Stepwise mutation of a minibinder against a Bacillota minor capsid protein

The target is a minor capsid protein from Bacillota.

Target sequence: MIREYLNQTATLKTTINYNEYGEPVASEKVIPCRFEMKRKLVRDRTGNQVVSEATMYCIEPISPDDRVVYSDKEYAVISVLEVVDLDGNIIYYEVDL

Starting binder sequence: MTEEQKEKLLELLKKIFPDRDVRFDDDDDRFIYKNDNGFIIYIFIDPSDKNSKYYPEVKEILQ

Modelled complex:
Amino acid sequence: MIREYLNQTATLKTTINYNEYGEPVASEKVIPCRFEMKRKLVRDRTGNQVVSEATMYCIEPISPDDRVVYSDKEYAVISVLEVVDLDGNIIYYEVDL
Amino acid sequence: MTEEQKEKLLELLKKIFPDRDVRFDDDDDRFIYKNDNGFIIYIFIDPSDKNSKYYPEVKEILQ
């Protein structure tokens, strides 16, 4: 089961609002994950090549606008890839950070 | 995985996802399609998943 491979934790930060100074207000959620430190060149949402420092595997839906905290480091989401089974169900996400 | 297995899996996946343009991505060695929003979706094939309704077909191809 994919859940058995997700034996680490990360904090998912989702922007839910902006305060009166225009600063983002985030909701924080601890999620199970597998976190792999791996430098690779990837493409972001705009097609620009950027260096990804890590890939996170998780079953929680991740927005490209979210941020991820792992081991006291905060990462911006570069890309989110959906993985489906043969019934067309999303079974996990691969997130480049 | 052999080229023959890859082609047989692709034929199977096109039957499973008939409304999708399923292809094999040589860069990532994965089967993919684009969803209605244009995002790339990866297809996970677990040949050991006996609960899959496609278990017999996948097992036959990958044996």

All structures here are computed models of the binder with its target, and all outcomes are predictions drawn from them rather than measurements.

Step 1 mutates the binder with F44→W + Y54→M, and the result ranks worse than the starting design. Both positions lie in loops. W44 keeps the backbone hydrogen bond to target V84 and the contact with target I91, and its larger ring also reaches target V83. M54 rests against target L86, as the tyrosine does. These contacts do not explain the decline, and the pair is discarded.

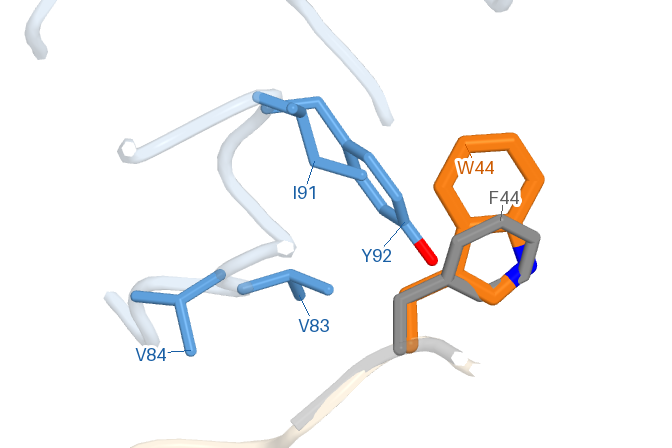
Binder F44→W near target V83, V84, I91 and Y92, with the old side chain in gray, the new one in orange and target residues in blue. Only one of the repeated predictions is pictured each time, with dashes for its possible hydrogen bonds; the discussion ignores those that don't recur across predictions.

Step 2 tests F44→S alone, and predicted binding is about the same. Serine gives up the contact with target I91 but retains the hydrogen bond to target V84, which uses only main-chain atoms. A large hydrophobic ring therefore seems dispensable here. The starting design is retained.

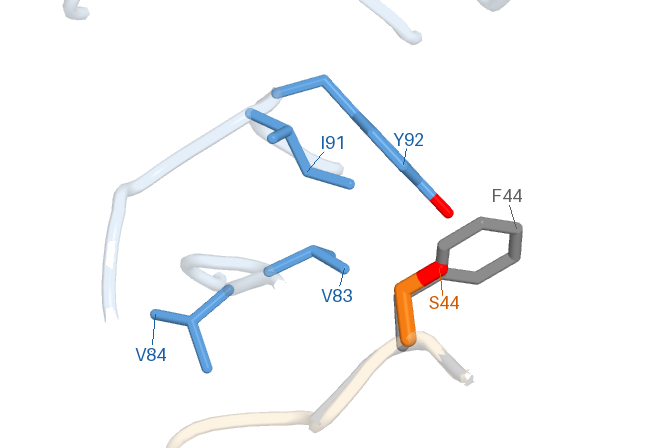
Binder F44→S beside target V83, V84 and I91.

Step 3, Y42→R in the binder's third strand, leaves the ranking essentially unchanged. Like tyrosine, arginine lies against target L81 and V83 and pairs its backbone with target E82 and V84. It adds a hydrogen bond to target Y92 and a salt bridge to target E94, while binder I40 settles against target L81. The cost of desolvating and ordering a long charged side chain may offset these gains. The mutation is not kept.

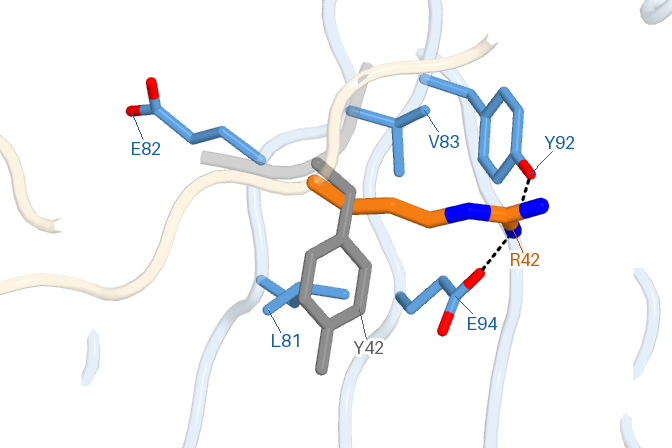
Binder Y42→R with target L81, V83, Y92 and E94.

Step 4 combines F39→I + I40→L + Y42→E, all in the third strand, and the design is predicted to bind more tightly. Where I40 only grazes the target, L40 packs against target L81 and forms a backbone hydrogen bond with target E82. I39 brushes that same glutamate, whereas F39 has no lasting contact. E42 preserves the backbone pairing and the contact with target L81, although it loses target V83 and sits near the like charge of target E94. Elsewhere, binder I45 meets target L86 and binder F17 leaves target G88. Longer strand pairing plausibly outweighs the repulsion, but no single mutation can be credited. All three are carried forward as the best design so far.

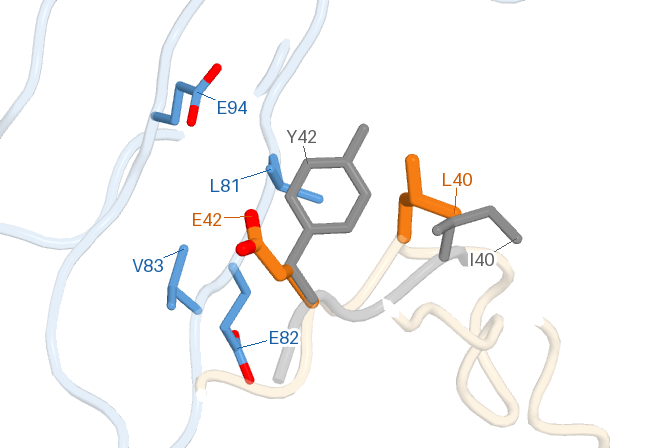
Binder Y42→E and I40→L alongside target L81, E82, V83 and E94.

In step 5, I41→L + E42→Q makes the modelled interaction far weaker. L41 touches target E82 and V84, as isoleucine does. Q42 keeps the backbone bonds and removes the repulsion with target E94, but loses the contact with target L81. That loss may matter, as may the removal of a β-branched side chain, a shape that generally favors strands. The two effects cannot be separated, and both mutations are dropped.

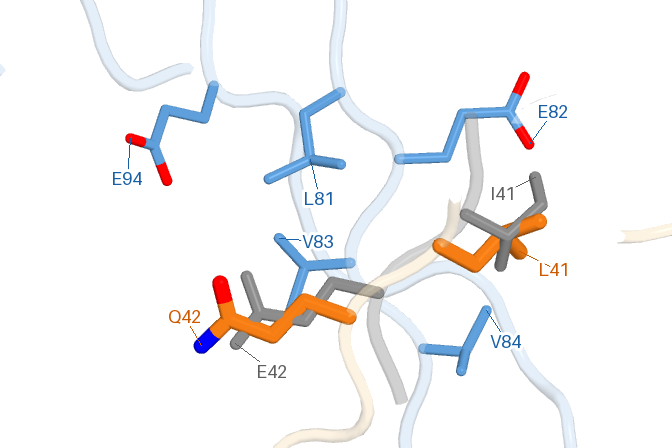
Binder E42→Q and I41→L with target L81, E82, V84 and E94.

Step 6 introduces I41→K + I43→W + Y54→V and ranks far worse than the best design so far. K41 trades packing against target E82 and V84 for a salt bridge to E82 and a contact with target P64. W43 replaces a residue that only skims target V84 and L86, lying against target E82 and V84 and hydrogen bonding to the former. V54 still meets target L86. The binder shifts: its F44 and S52 gain target V83 and L86, respectively, its E42 and I45 lose target L81 and L86, and its D49 approaches the like-charged target D85. Added charge and bulk may disturb the fit of the strand, though the loss of Y54 could also contribute. None of the three is kept.

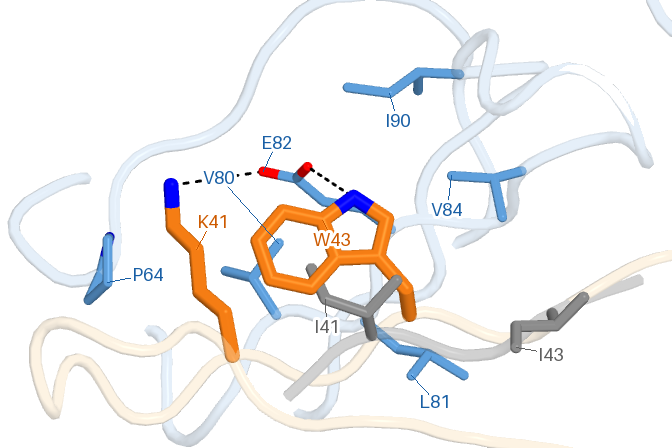
Binder I41→K and I43→W near target P64, E82 and V84, with the old binder superimposed on the new pose.

With E42→K + S52→A, step 7 is about as likely to bind, by the model, as the best design so far. K42 turns the repulsion with target E94 into a salt bridge and regains target V83, while A52 loses the serine's faint loop contacts with target L86 and D87. Binder K53 forms a salt bridge to target D87, and binder F17 returns to target G88. However, binder L40 loses its backbone bond to target E82, and binder I45 leaves target L86. Gains and losses may cancel, and the pair is set aside. As in step 3, a bridge to target E94 comes with no net benefit.

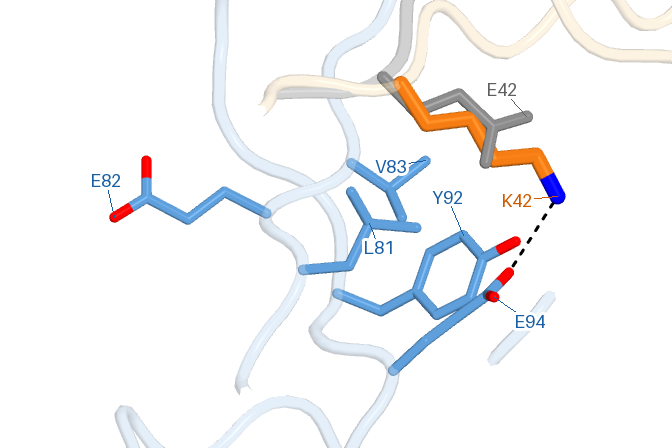
Binder E42→K with target L81, V83, Y92 and E94.

Step 8 makes the single mutation Y54→I, and the design is predicted to bind more weakly. Isoleucine still contacts target L86, but binder I45 no longer does, while binder I39 gains packing against target E82. The broad tyrosine ring may organize the binder loop around target L86 better than an aliphatic side chain can. This reading also fits methionine and valine in steps 1 and 6, although other mutations accompany them. Y54 stays.

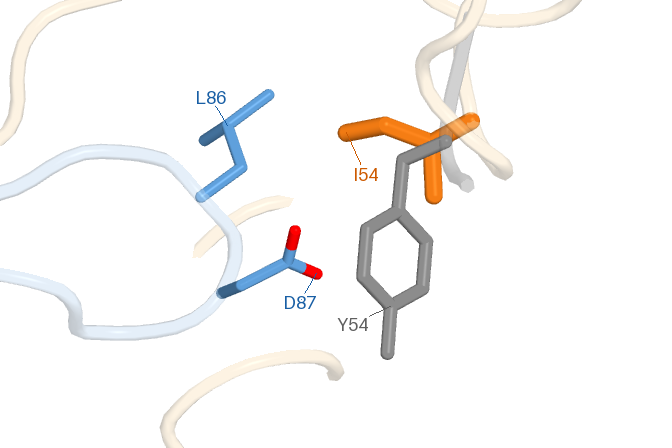
Binder Y54→I next to target L86 and D87.

Step 9, K15→R + F44→H, ranks better. Position 15, in the binder's first helix, has no persistent target contact with either side chain. H44 keeps the backbone bond to target V84 and the packing against target I91. A smaller, more polar ring might suit this loop position, but the unchanged contacts do not show which mutation helps or why. Both enter the best design so far.

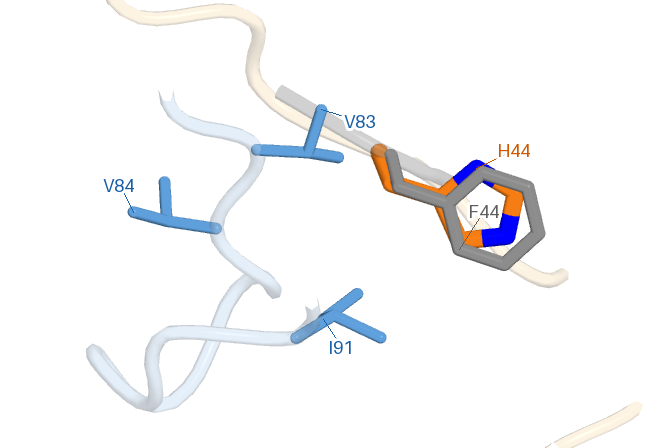
Binder F44→H beside target V83, V84 and I91.

In step 10, with I41→V alone, the modelled interaction gets stronger. Valine keeps the contacts with target E82 and V84, and nearby binder I39 now packs against target V80. Valine is β-branched like isoleucine but one carbon smaller, which may let the strand sit closer to the target. A preference for a compact side chain would also fit the poor results of the designs containing L41 or K41. V41 is carried forward.

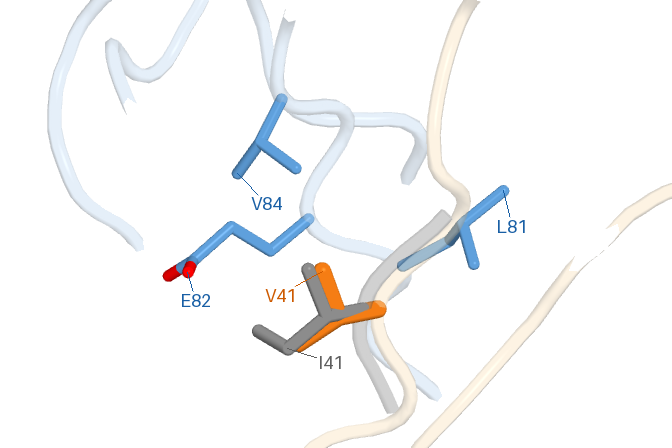
Binder I41→V with target L81, E82 and V84.

Step 11 applies E42→N + I45→V, giving a design that is less likely to bind, by the model. N42 retains the backbone pairing and the contact with target L81, but the shorter V45 scarcely reaches target L86. Binder I39 also loses target P64 and V80. New contacts join binder F17, R30 and N35 to target G88, E94 and E82, respectively, but apparently do not make up for poorer hydrophobic packing at both ends of the strand. Neither mutation is adopted.

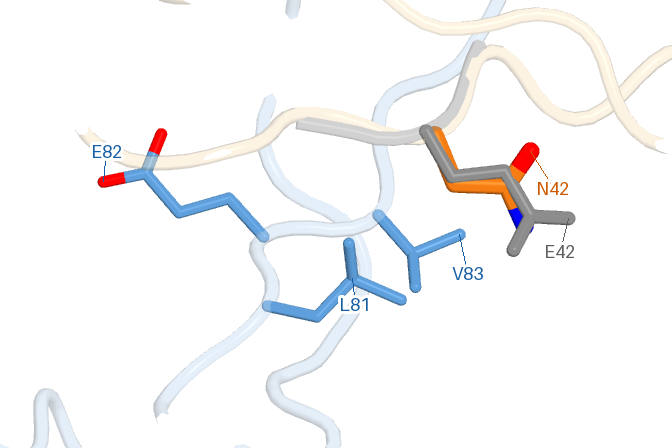
Binder E42→N against target L81, E82 and V83.

Step 12 places K59→R in the binder's second helix, with no appreciable change in rank. Neither side chain engages the target steadily, and the positive charge is conserved. Binder F17 gains target G88 while binder I45 loses target L86. K59 is retained.

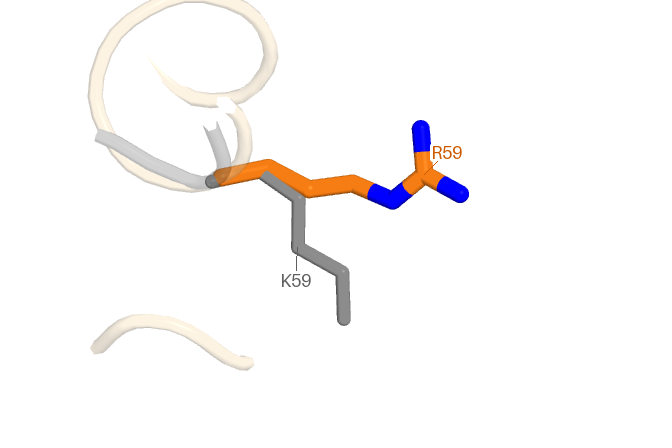
Binder K59→R, with no target residue close enough to be drawn.

For K14→R + R23→I + D27→E in step 13, predicted binding stays about level. The positions lie in the binder's first helix, first strand and a loop, respectively. None holds a target contact before or after mutation, which probably accounts for the result, and the set is not kept.

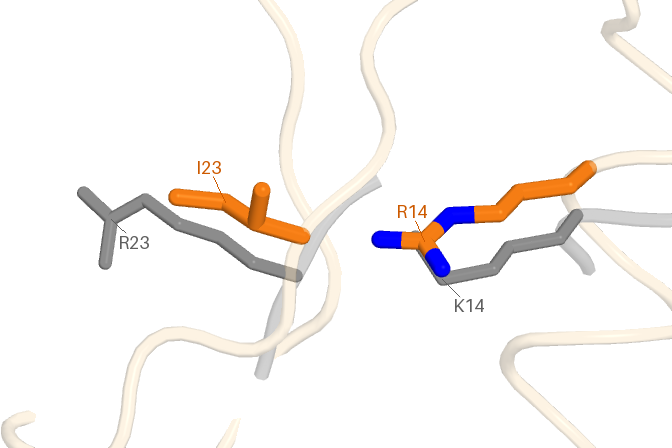
Binder K14→R and R23→I, with no target residue near enough to show.

Step 14 brings together L40→M + E42→F + H44→R, and the modelled interaction gets weaker. Each new residue keeps its predecessor's backbone bonds, M40 and F42 still touch target L81, and R44 still touches target I91. The differences lie elsewhere: binder I39 loses target P64 and V80, and binder I45 loses target L86, while binder F17, R30 and N35 gain the same contacts as in step 11. The recurring pattern suggests that packing by the two isoleucines is worth more than these replacements, though it does not identify the mutation responsible. All three are discarded.

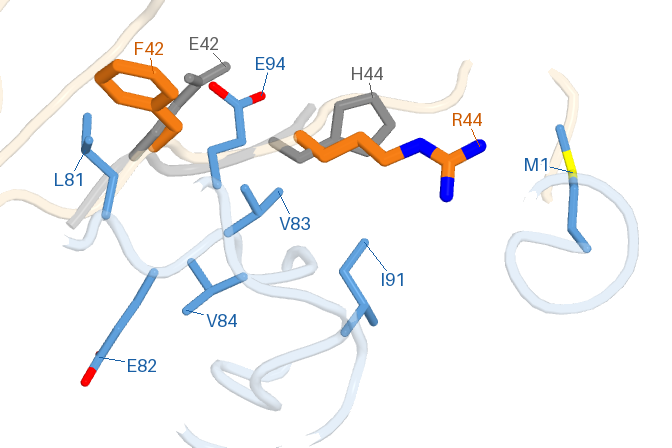
Binder E42→F and H44→R among target L81, E82, V84, I91 and E94.

Step 15, D19→S + D26→E, ranks about the same as the best design so far. One mutation removes a negative charge and the other lengthens an acidic side chain, but both sit in binder loops and make no lasting target contact. Neither is carried forward.

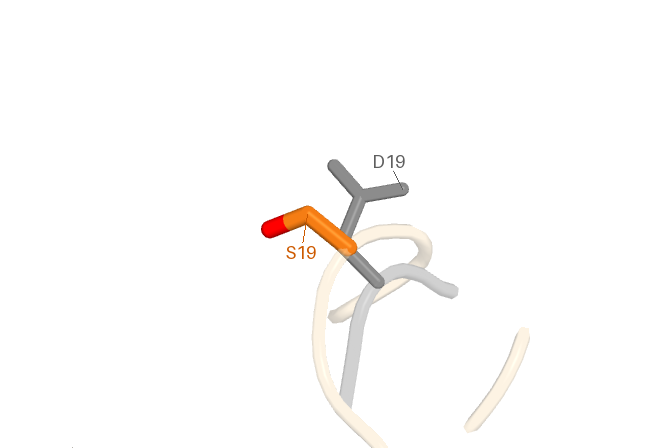
Binder D19→S, with no target residue within drawing range.

Step 16 tests K6→R + D28→H + K34→I, and the modelled interaction is about as strong as before. These binder positions, in the first helix, a loop and the second strand, lack stable target contacts with either set of side chains. The mutations are left out.

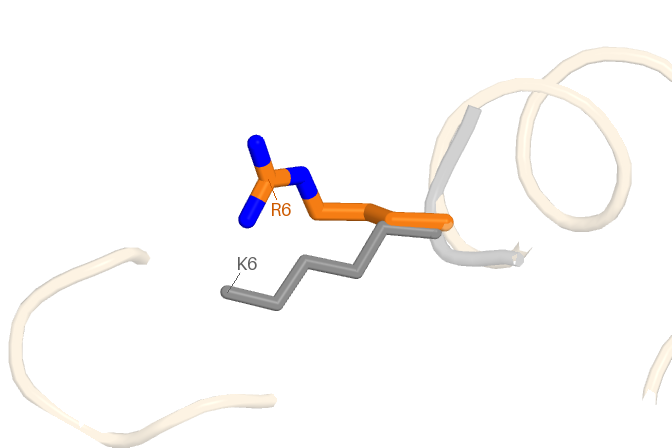
Binder K6→R, with no target residue close enough to appear.

The best design overall is that of step 10, which carries K15→R + F39→I + I40→L + I41→V + Y42→E + F44→H. It ranks far better than the starting design, and its interface is predicted with confidence.

Final binder sequence: MTEEQKEKLLELLKRIFPDRDVRFDDDDDRFIYKNDNGILVEIHIDPSDKNSKYYPEVKEILQ

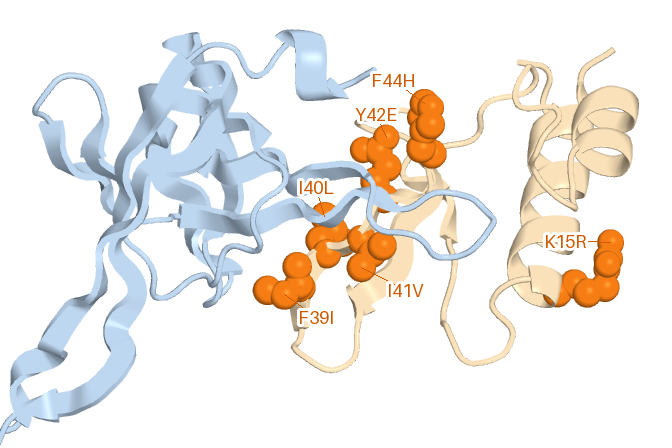
The whole final complex, with the target in pale blue, the binder in pale orange and side chains that differ from the start as orange spheres.

The predictions favor a binder that pairs with the target strand from V80 to V84, using backbone hydrogen bonds from binder positions 40, 42 and 44 to target E82 and V84. Hydrophobic packing surrounds this pairing: binder I39 against target P64 and V80, binder L40 against target L81, and binder I45 and Y54 against target L86. The clearest side-chain preferences, each isolated by a single mutation, are compact valine over isoleucine at binder position 41 and aromatic tyrosine over isoleucine at 54. Binder position 42 accepts long side chains of either charge that reach target L81. At binder position 44, histidine against target I91 is part of the best design, although serine is tolerated in the starting one.

The models disfavor combinations that put leucine or lysine at binder position 41, the latter tested with a bulky W43, and those that pull both binder I39 and I45 off their hydrophobic partners. Added salt bridges to target E94 bring no predicted gain, and neither do steps confined to positions outside the interface.